Biochemist: The target is a 2',5' RNA ligase family protein from Actinomycetes.

Target sequence: MALAVCLLFDRRSDRAVRSLWDRLESVGVPSLRSHTHGRHLPHVSYAVLRQWDDGAVRAALAGIDDGDPVELDFDGMGVFRRGRVWLAAGVSADFVARQQRVVAAVATAGADLHKHYRPGVWLPHCSLAPRATLSQLPDVAAAVMDVLPLHTRLDRAALINSGTGDVHPLPAMP

Starting minibinder: DDDDDEYDLLLRVGPDGRRTMSLTLEEQPSPDKAIVVFRNRATGRTIRALIEDVDGRIKVEVLEES

Folding the sequences together gives this model.
Amino acid sequence: MALAVCLLFDRRSDRAVRSLWDRLESVGVPSLRSHTHGRHLPHVSYAVLRQWDDGAVRAALAGIDDGDPVELDFDGMGVFRRGRVWLAAGVSADFVARQQRVVAAVATAGADLHKHYRPGVWLPHCSLAPRATLSQLPDVAAAVMDVLPLHTRLDRAALINSGTGDVHPLPAMP
Amino acid sequence: DDDDDEYDLLLRVGPDGRRTMSLTLEEQPSPDKAIVVFRNRATGRTIRALIEDVDGRIKVEVLEES
Repeated sequence: MALAVCLLFDRRSDRAVRSLWDRLESVGVPSLRSHTHGRHLPHVSYAVLRQWDDGAVRAALAGIDDGDPVELDFDGMGVFRRGRVWLAAGVSADFVARQQRVVAAVATAGADLHKHYRPGVWLPHCSLAPRATLSQLPDVAAAVMDVLPLHTRLDRAALINSGTGDVHPLPAMP
Repeated sequence: DDDDDEYDLLLRVGPDGRRTMSLTLEEQPSPDKAIVVFRNRATGRTIRALIEDVDGRIKVEVLEES
């Protein structure tokens, strides 16, 4: 069980990512559409917390000024260990700085930050499939690379609990 | 735990922003090994590689380039 501090896509971008999930399903690769509780939202995480206090996290994040929507261009496809497939984005200095402010805020809330979200280590990404096999990689690459570059816009923020699937919208976008 | 979310493979679009690479499964000698041909669609150049799953990590060995 973990809490993610996330950006969510606008309607058009969300549909584009979900369409890509569907495309993967159509070639026999389970996507986040069908994973675990089945209520996954396309998102990009600034931070993942392994232990946290909900009230403290929300209070700390409320101290961050509302930011403009984020434009992300996904220009690659990555594979993490065990066949986890994701979209890779180019990053701006502003996006990096925004992530650093989020990490600093949750640290003041006493949260236990997942090691892959430390500033300087963080790889911004949008997950597509939890486990593709070696034999599936060519089909996955064909389905995913065909739609790149994918120009997206993130215009909302939320806390997402990975264990329950609960989504708590944030009033400001860090 | 210490190896979660480290990436083993990254494919990117070419400098012109178009999809320039295709992958074809040529052979799968075992569940943990695949021979894959990476083809640059713009130039026709190919890389034939052995891709192995070793304890959840993908290892890539180039076999041939043309």

Structural biologist: Every structure and binding effect we discuss is computed, not measured.

Biochemist: What's the verdict on trial 1, swapping the binder's L to M at position 9 and D to T at 53?

Structural biologist: Unfavorable: weaker predicted binding. Binder L9 pairs backbones with target V79 and packs against it, while D53 only grazes target L134. The variant cannot be placed reliably, and neither swap can be singled out.

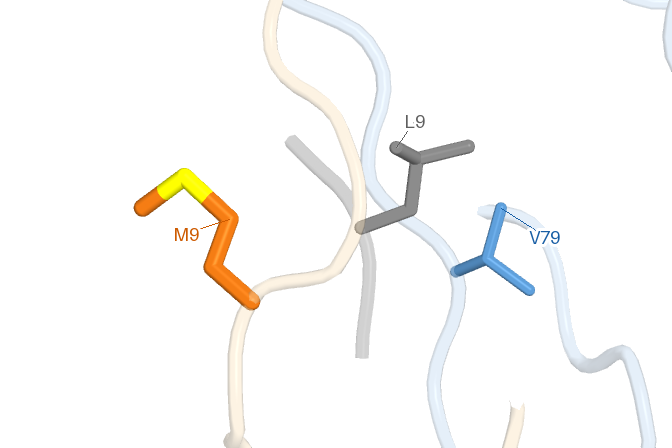
L to M at 9 near V79, overlaid on the earlier pose, with old side chain gray, new orange and target blue. Dashes in these pictures mark polar contacts in a single prediction; some don't hold up in repeat predictions, and the text doesn't count them.

Biochemist: Does L to W at position 25 make the binder less sticky?

Structural biologist: Yes, less sticky in the prediction. Strand residue L25 brushes target S135 and P138. Tryptophan leaves the binding pose uncertain, perhaps because its ring is too bulky.

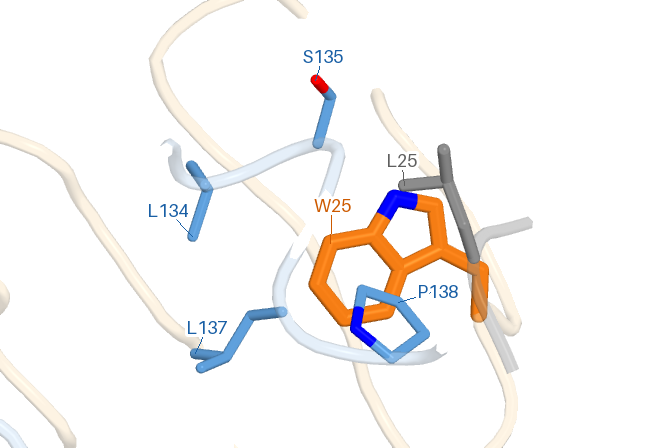
L to W at 25, near target L134, S135, L137 and P138.

Biochemist: What happens with V to W at position 13 and R to N at 57?

Structural biologist: Predicted binding drops. V13 pairs backbones with target D75 and packs against D75 and L148, while R57 lies against target R81 despite their like charges. No dependable pose emerges, so any relief of that repulsion stays hidden.

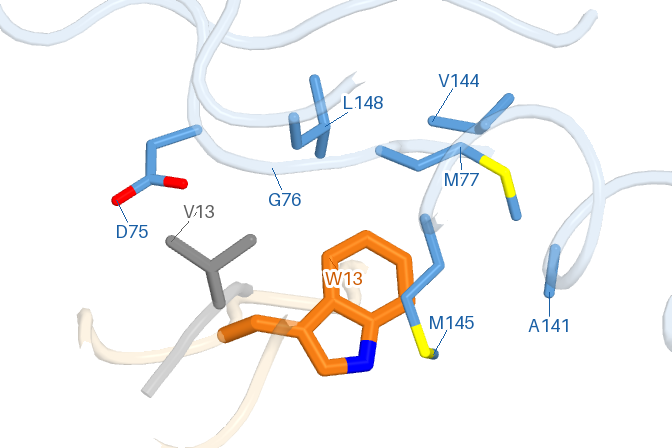
V to W at 13, near target D75, M145 and L148.

Biochemist: Is binding better after L to A at position 11 and V to G at 54?

Structural biologist: No, it is predicted to be worse, with no clear docking. L11 pairs backbones with target M77 and packs against M145, whereas V54 has no lasting target contact. Both swaps remove hydrophobic bulk.

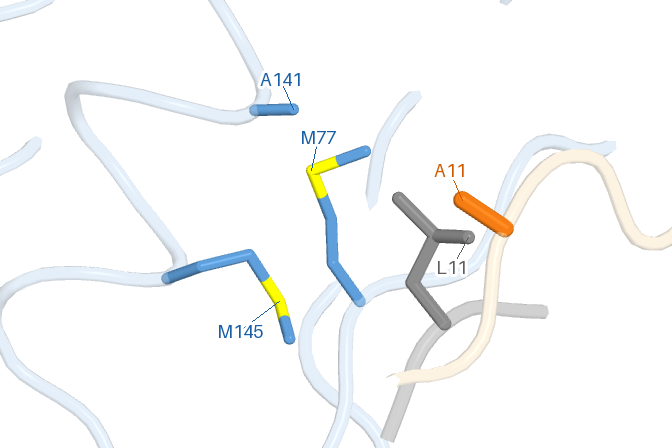
L to A at 11, overlaid on the earlier pose near target M77, A141 and M145.

Biochemist: Can I order T to Y at position 24 without losing binding?

Structural biologist: Binding is expected to hold steady. Either side chain only skims target P138, and binder D2 loses a hydrogen bond to target K115. The starting design remains the current lead.

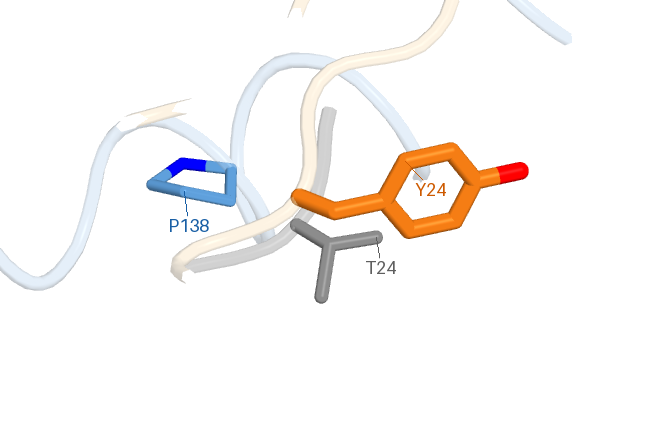
T to Y at 24, near target P138.

Biochemist: How does L to K at position 11 stack up against the current lead?

Structural biologist: Behind it in predicted binding, and without a trustworthy pose. A charged lysine probably suits the greasy surface of target M145 poorly.

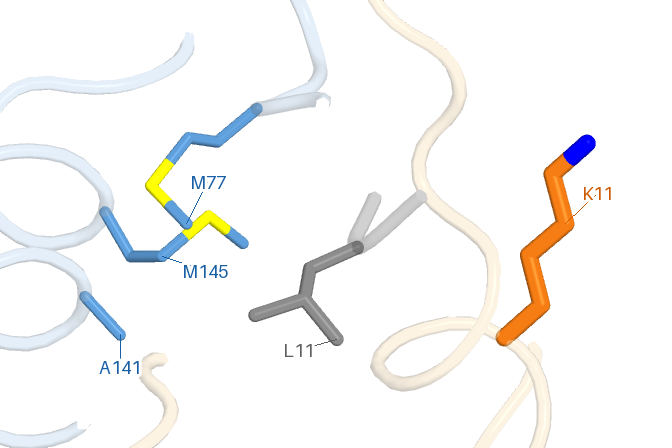
L to K at 11, overlaid on the earlier pose near target M77, A141 and M145.

Biochemist: What's the verdict on D to R at position 5, V to P at 13 and R to N at 19?

Structural biologist: Unfavorable: modelled binding weakens and the placement becomes unreliable. In the current lead, D5 rests on target H116 and R19 forms a salt bridge with target D146. Proline lacks a backbone NH, which could disrupt position 13's pairing with target D75, but the swaps cannot be separated.

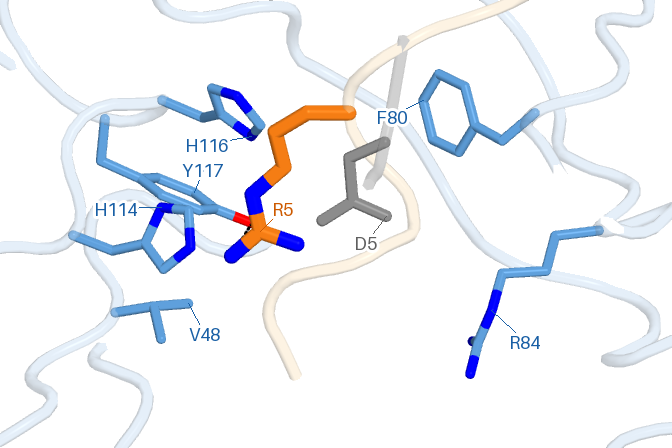
D to R at 5, near target F80, H116 and Y117.

Biochemist: Does L to A at position 11, alone, make it less sticky?

Structural biologist: Yes, the prediction is weaker, again with an unresolved pose. Alanine and lysine both falling short suggests that target M145 needs a sizeable nonpolar partner.

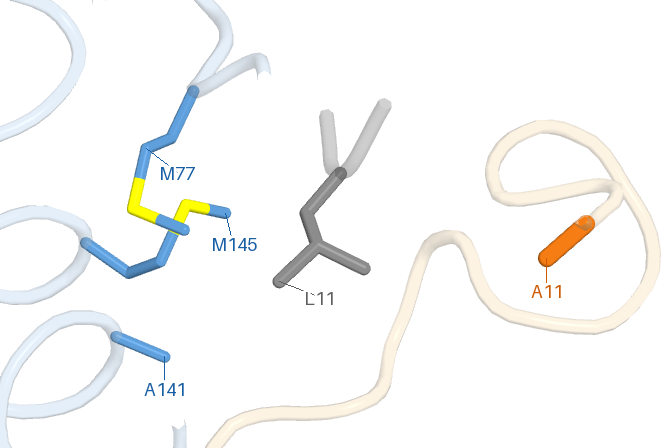
L to A at 11 alone, overlaid on the earlier pose near target M77, A141 and M145.

Biochemist: What happens with A to I at position 34 and I to M at 51?

Structural biologist: Predicted binding rises sharply, making this the current lead. A34 packs only against target L134, while I34 also reaches S135 and P138. Position 51 loosens, from packing on L134 to grazing it and L137, and binder D2 loses its bond to target K115. Fuller coverage of that helix may explain the gain, though neither swap is tried alone.

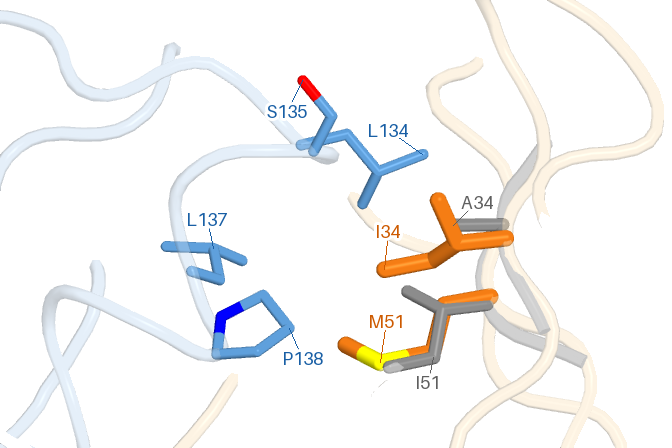
A to I at 34 and I to M at 51, near target L134, S135, L137 and P138.

Biochemist: Is binding better after L to M at position 23?

Structural biologist: Better, by the prediction, so M23 joins the current lead. Both residues pack against target L137, P138 and A141, so the contacts don't explain it. Flexible methionine may simply fit more snugly.

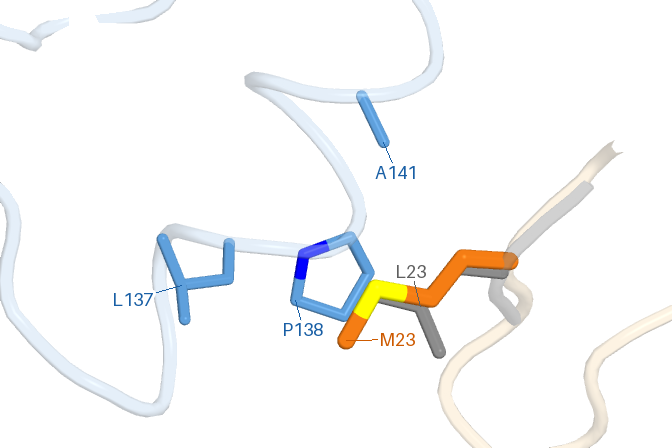
L to M at 23, near target L137, P138 and A141.

Biochemist: Can I safely order Y to G at position 7 with R to A at 41?

Structural biologist: No, expect far weaker binding. Loop residue Y7 packs against target F80, W86 and L123, while glycine merely brushes F80 and H116. Position 41 loses a faint touch on target D146. The binder shifts: D8 and L9 unpair from target V79, D8 pairs with R81 instead, and binder D5 bridges to target R82. Emptying the hydrophobic patch plausibly lets the strand slip.

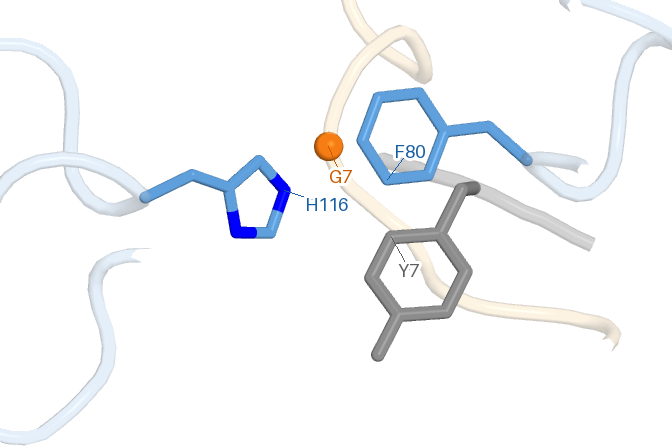
Y to G at 7 near target F80 and H116, with the old binder overlaid on the new pose.

Biochemist: How does L to I at position 9 with E to K at 52 stack up?

Structural biologist: Behind the current lead, as modelled. I9 keeps the pairing and packing with target V79, and position 52 still just grazes target L134. However, binder I34 loses its packing on target P138, and M51 on L134, which may account for the drop.

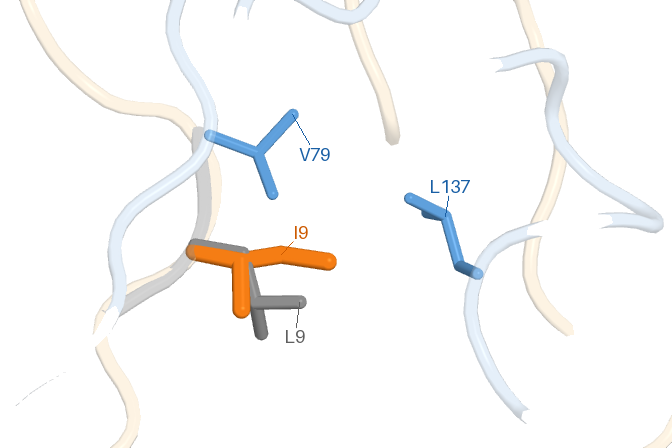
L to I at 9, near target V79 and L137.

Biochemist: What's the verdict on Y to P at position 7, D to Y at 8 and D to N at 32?

Structural biologist: Very unfavorable: much weaker predicted binding. P7 keeps target F80 and L123 but loses W86. Y8 adds packing on target V79, F80 and R81, and the binder's N-terminus gains contacts too. Yet binder L10 leaves target W86, and I34 leaves S135 and P138, losses that may outweigh the gains. Position 32 stays peripheral.

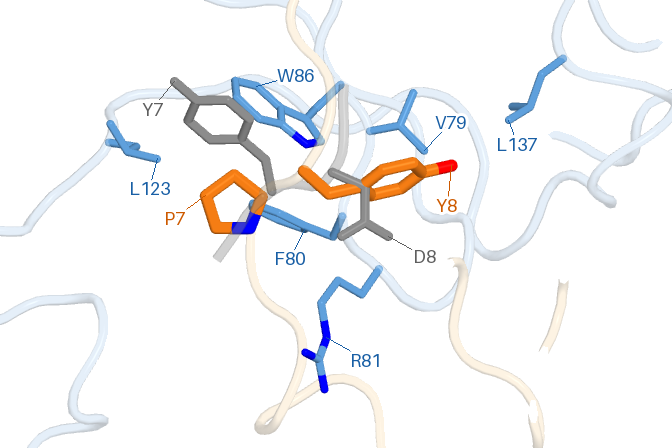
Y to P at 7 and D to Y at 8, near target V79, F80, R81, W86 and L123.

Biochemist: Does D to N at position 32 by itself reduce stickiness?

Structural biologist: No, it is predicted to be about equally sticky, and is not kept. Either residue only brushes target L134, though binder R19 gains a hydrogen bond to target D146. The previous drop therefore probably involves position 7, 8 or both.

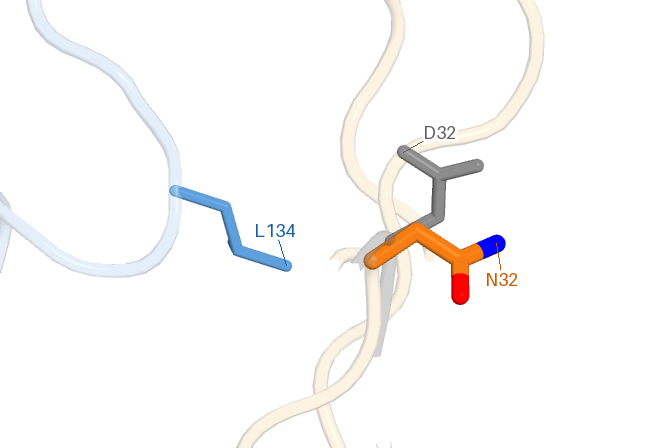
D to N at 32, near target L134.

Biochemist: What happens with E to G at position 6 and R to Y at 19?

Structural biologist: Predicted binding stays put, and so does the current lead. Position 6 gives up its hydrogen bond and packing with target H116, position 19 leaves target D146, and binder L10 leaves target W86. These contacts seem dispensable.

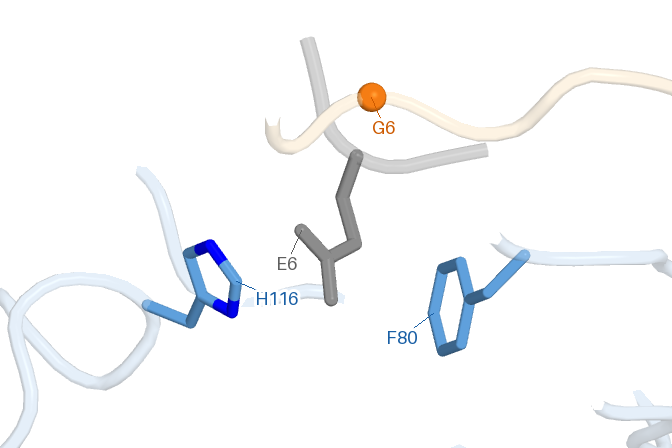
E to G at 6, near target F80 and H116.

Biochemist: Is binding better after D to M at position 5, Y to P at 7 and R to G at 19?

Structural biologist: Yes, predicted binding improves, and all three enter the current lead. D5 has no stable contact by now, whereas M5 packs against target F80, H116 and Y117. P7 retains target F80, W86 and L123, while G19 gives up target D146 and binder L10 leaves W86. Methionine against aromatic rings is a plausible contributor, but no swap is isolated. Proline at 7 evidently can work with different companions.

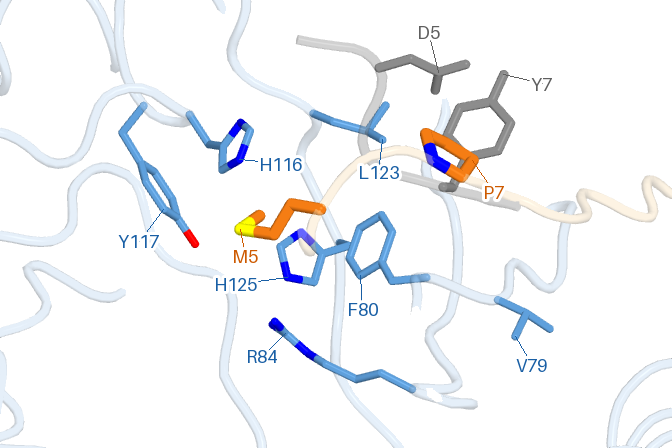
Y to P at 7 and D to M at 5, near target F80, H116, Y117 and L123.

Biochemist: Can I order P to E at position 31 with R to K at 45 without losing binding?

Structural biologist: Predicted binding should hold about level. Neither position steadily touches the target, before or after. Binder D4 gains a salt bridge to target R81 and binder I58 packs on target V79, but the current lead stands.

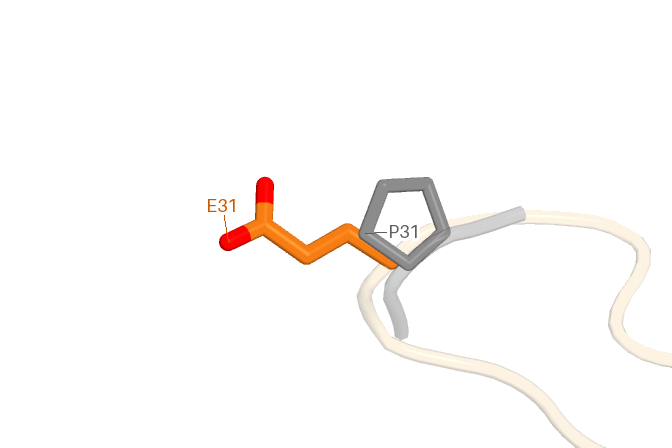
P to E at 31, with no target residue close enough to draw.

Biochemist: Which design comes out best overall?

Structural biologist: The one from trial 16, carrying M5, P7, G19, M23, I34 and M51. It is predicted to bind far better than the start, with a confidently modelled interface.

Final sequence: DDDDMEPDLLLRVGPDGRGTMSMTLEEQPSPDKIIVVFRNRATGRTIRALMEDVDGRIKVEVLEES

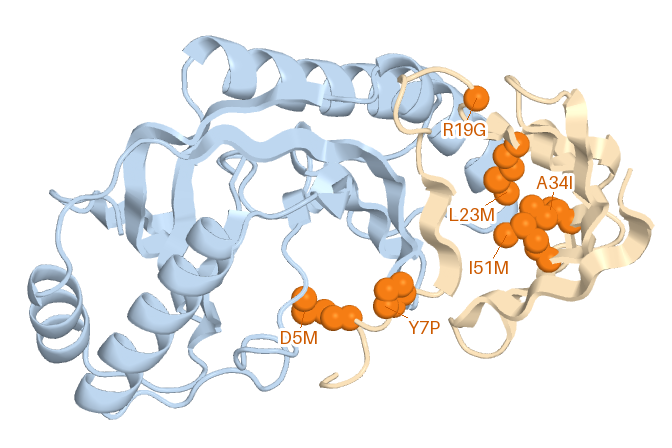
The final complex, target pale blue and binder pale orange, with side chains changed from the start as orange spheres.

Biochemist: What does this target want from a binder?

Structural biologist: The predictions favor backbone pairing of binder positions 8, 9, 11 and 13 with target V79, M77 and D75, supported by leucines at 9 and 11 and valine at 13. They also favor hydrophobic cover on both sides: M23 and I34, alongside M51, against the target helix from L134 to A141, and M5 and P7 against the target's ring-rich patch around F80, W86 and Y117. Salt bridges, such as binder R12 to target D75, line the edges, though R19 appears expendable.

They disfavor alanine or lysine at 11 and tryptophan at 25. Glycine at 7, tyrosine at 8, methionine or isoleucine at 9, and tryptophan or proline at 13 are also suspect, although each appears only in combination with other swaps.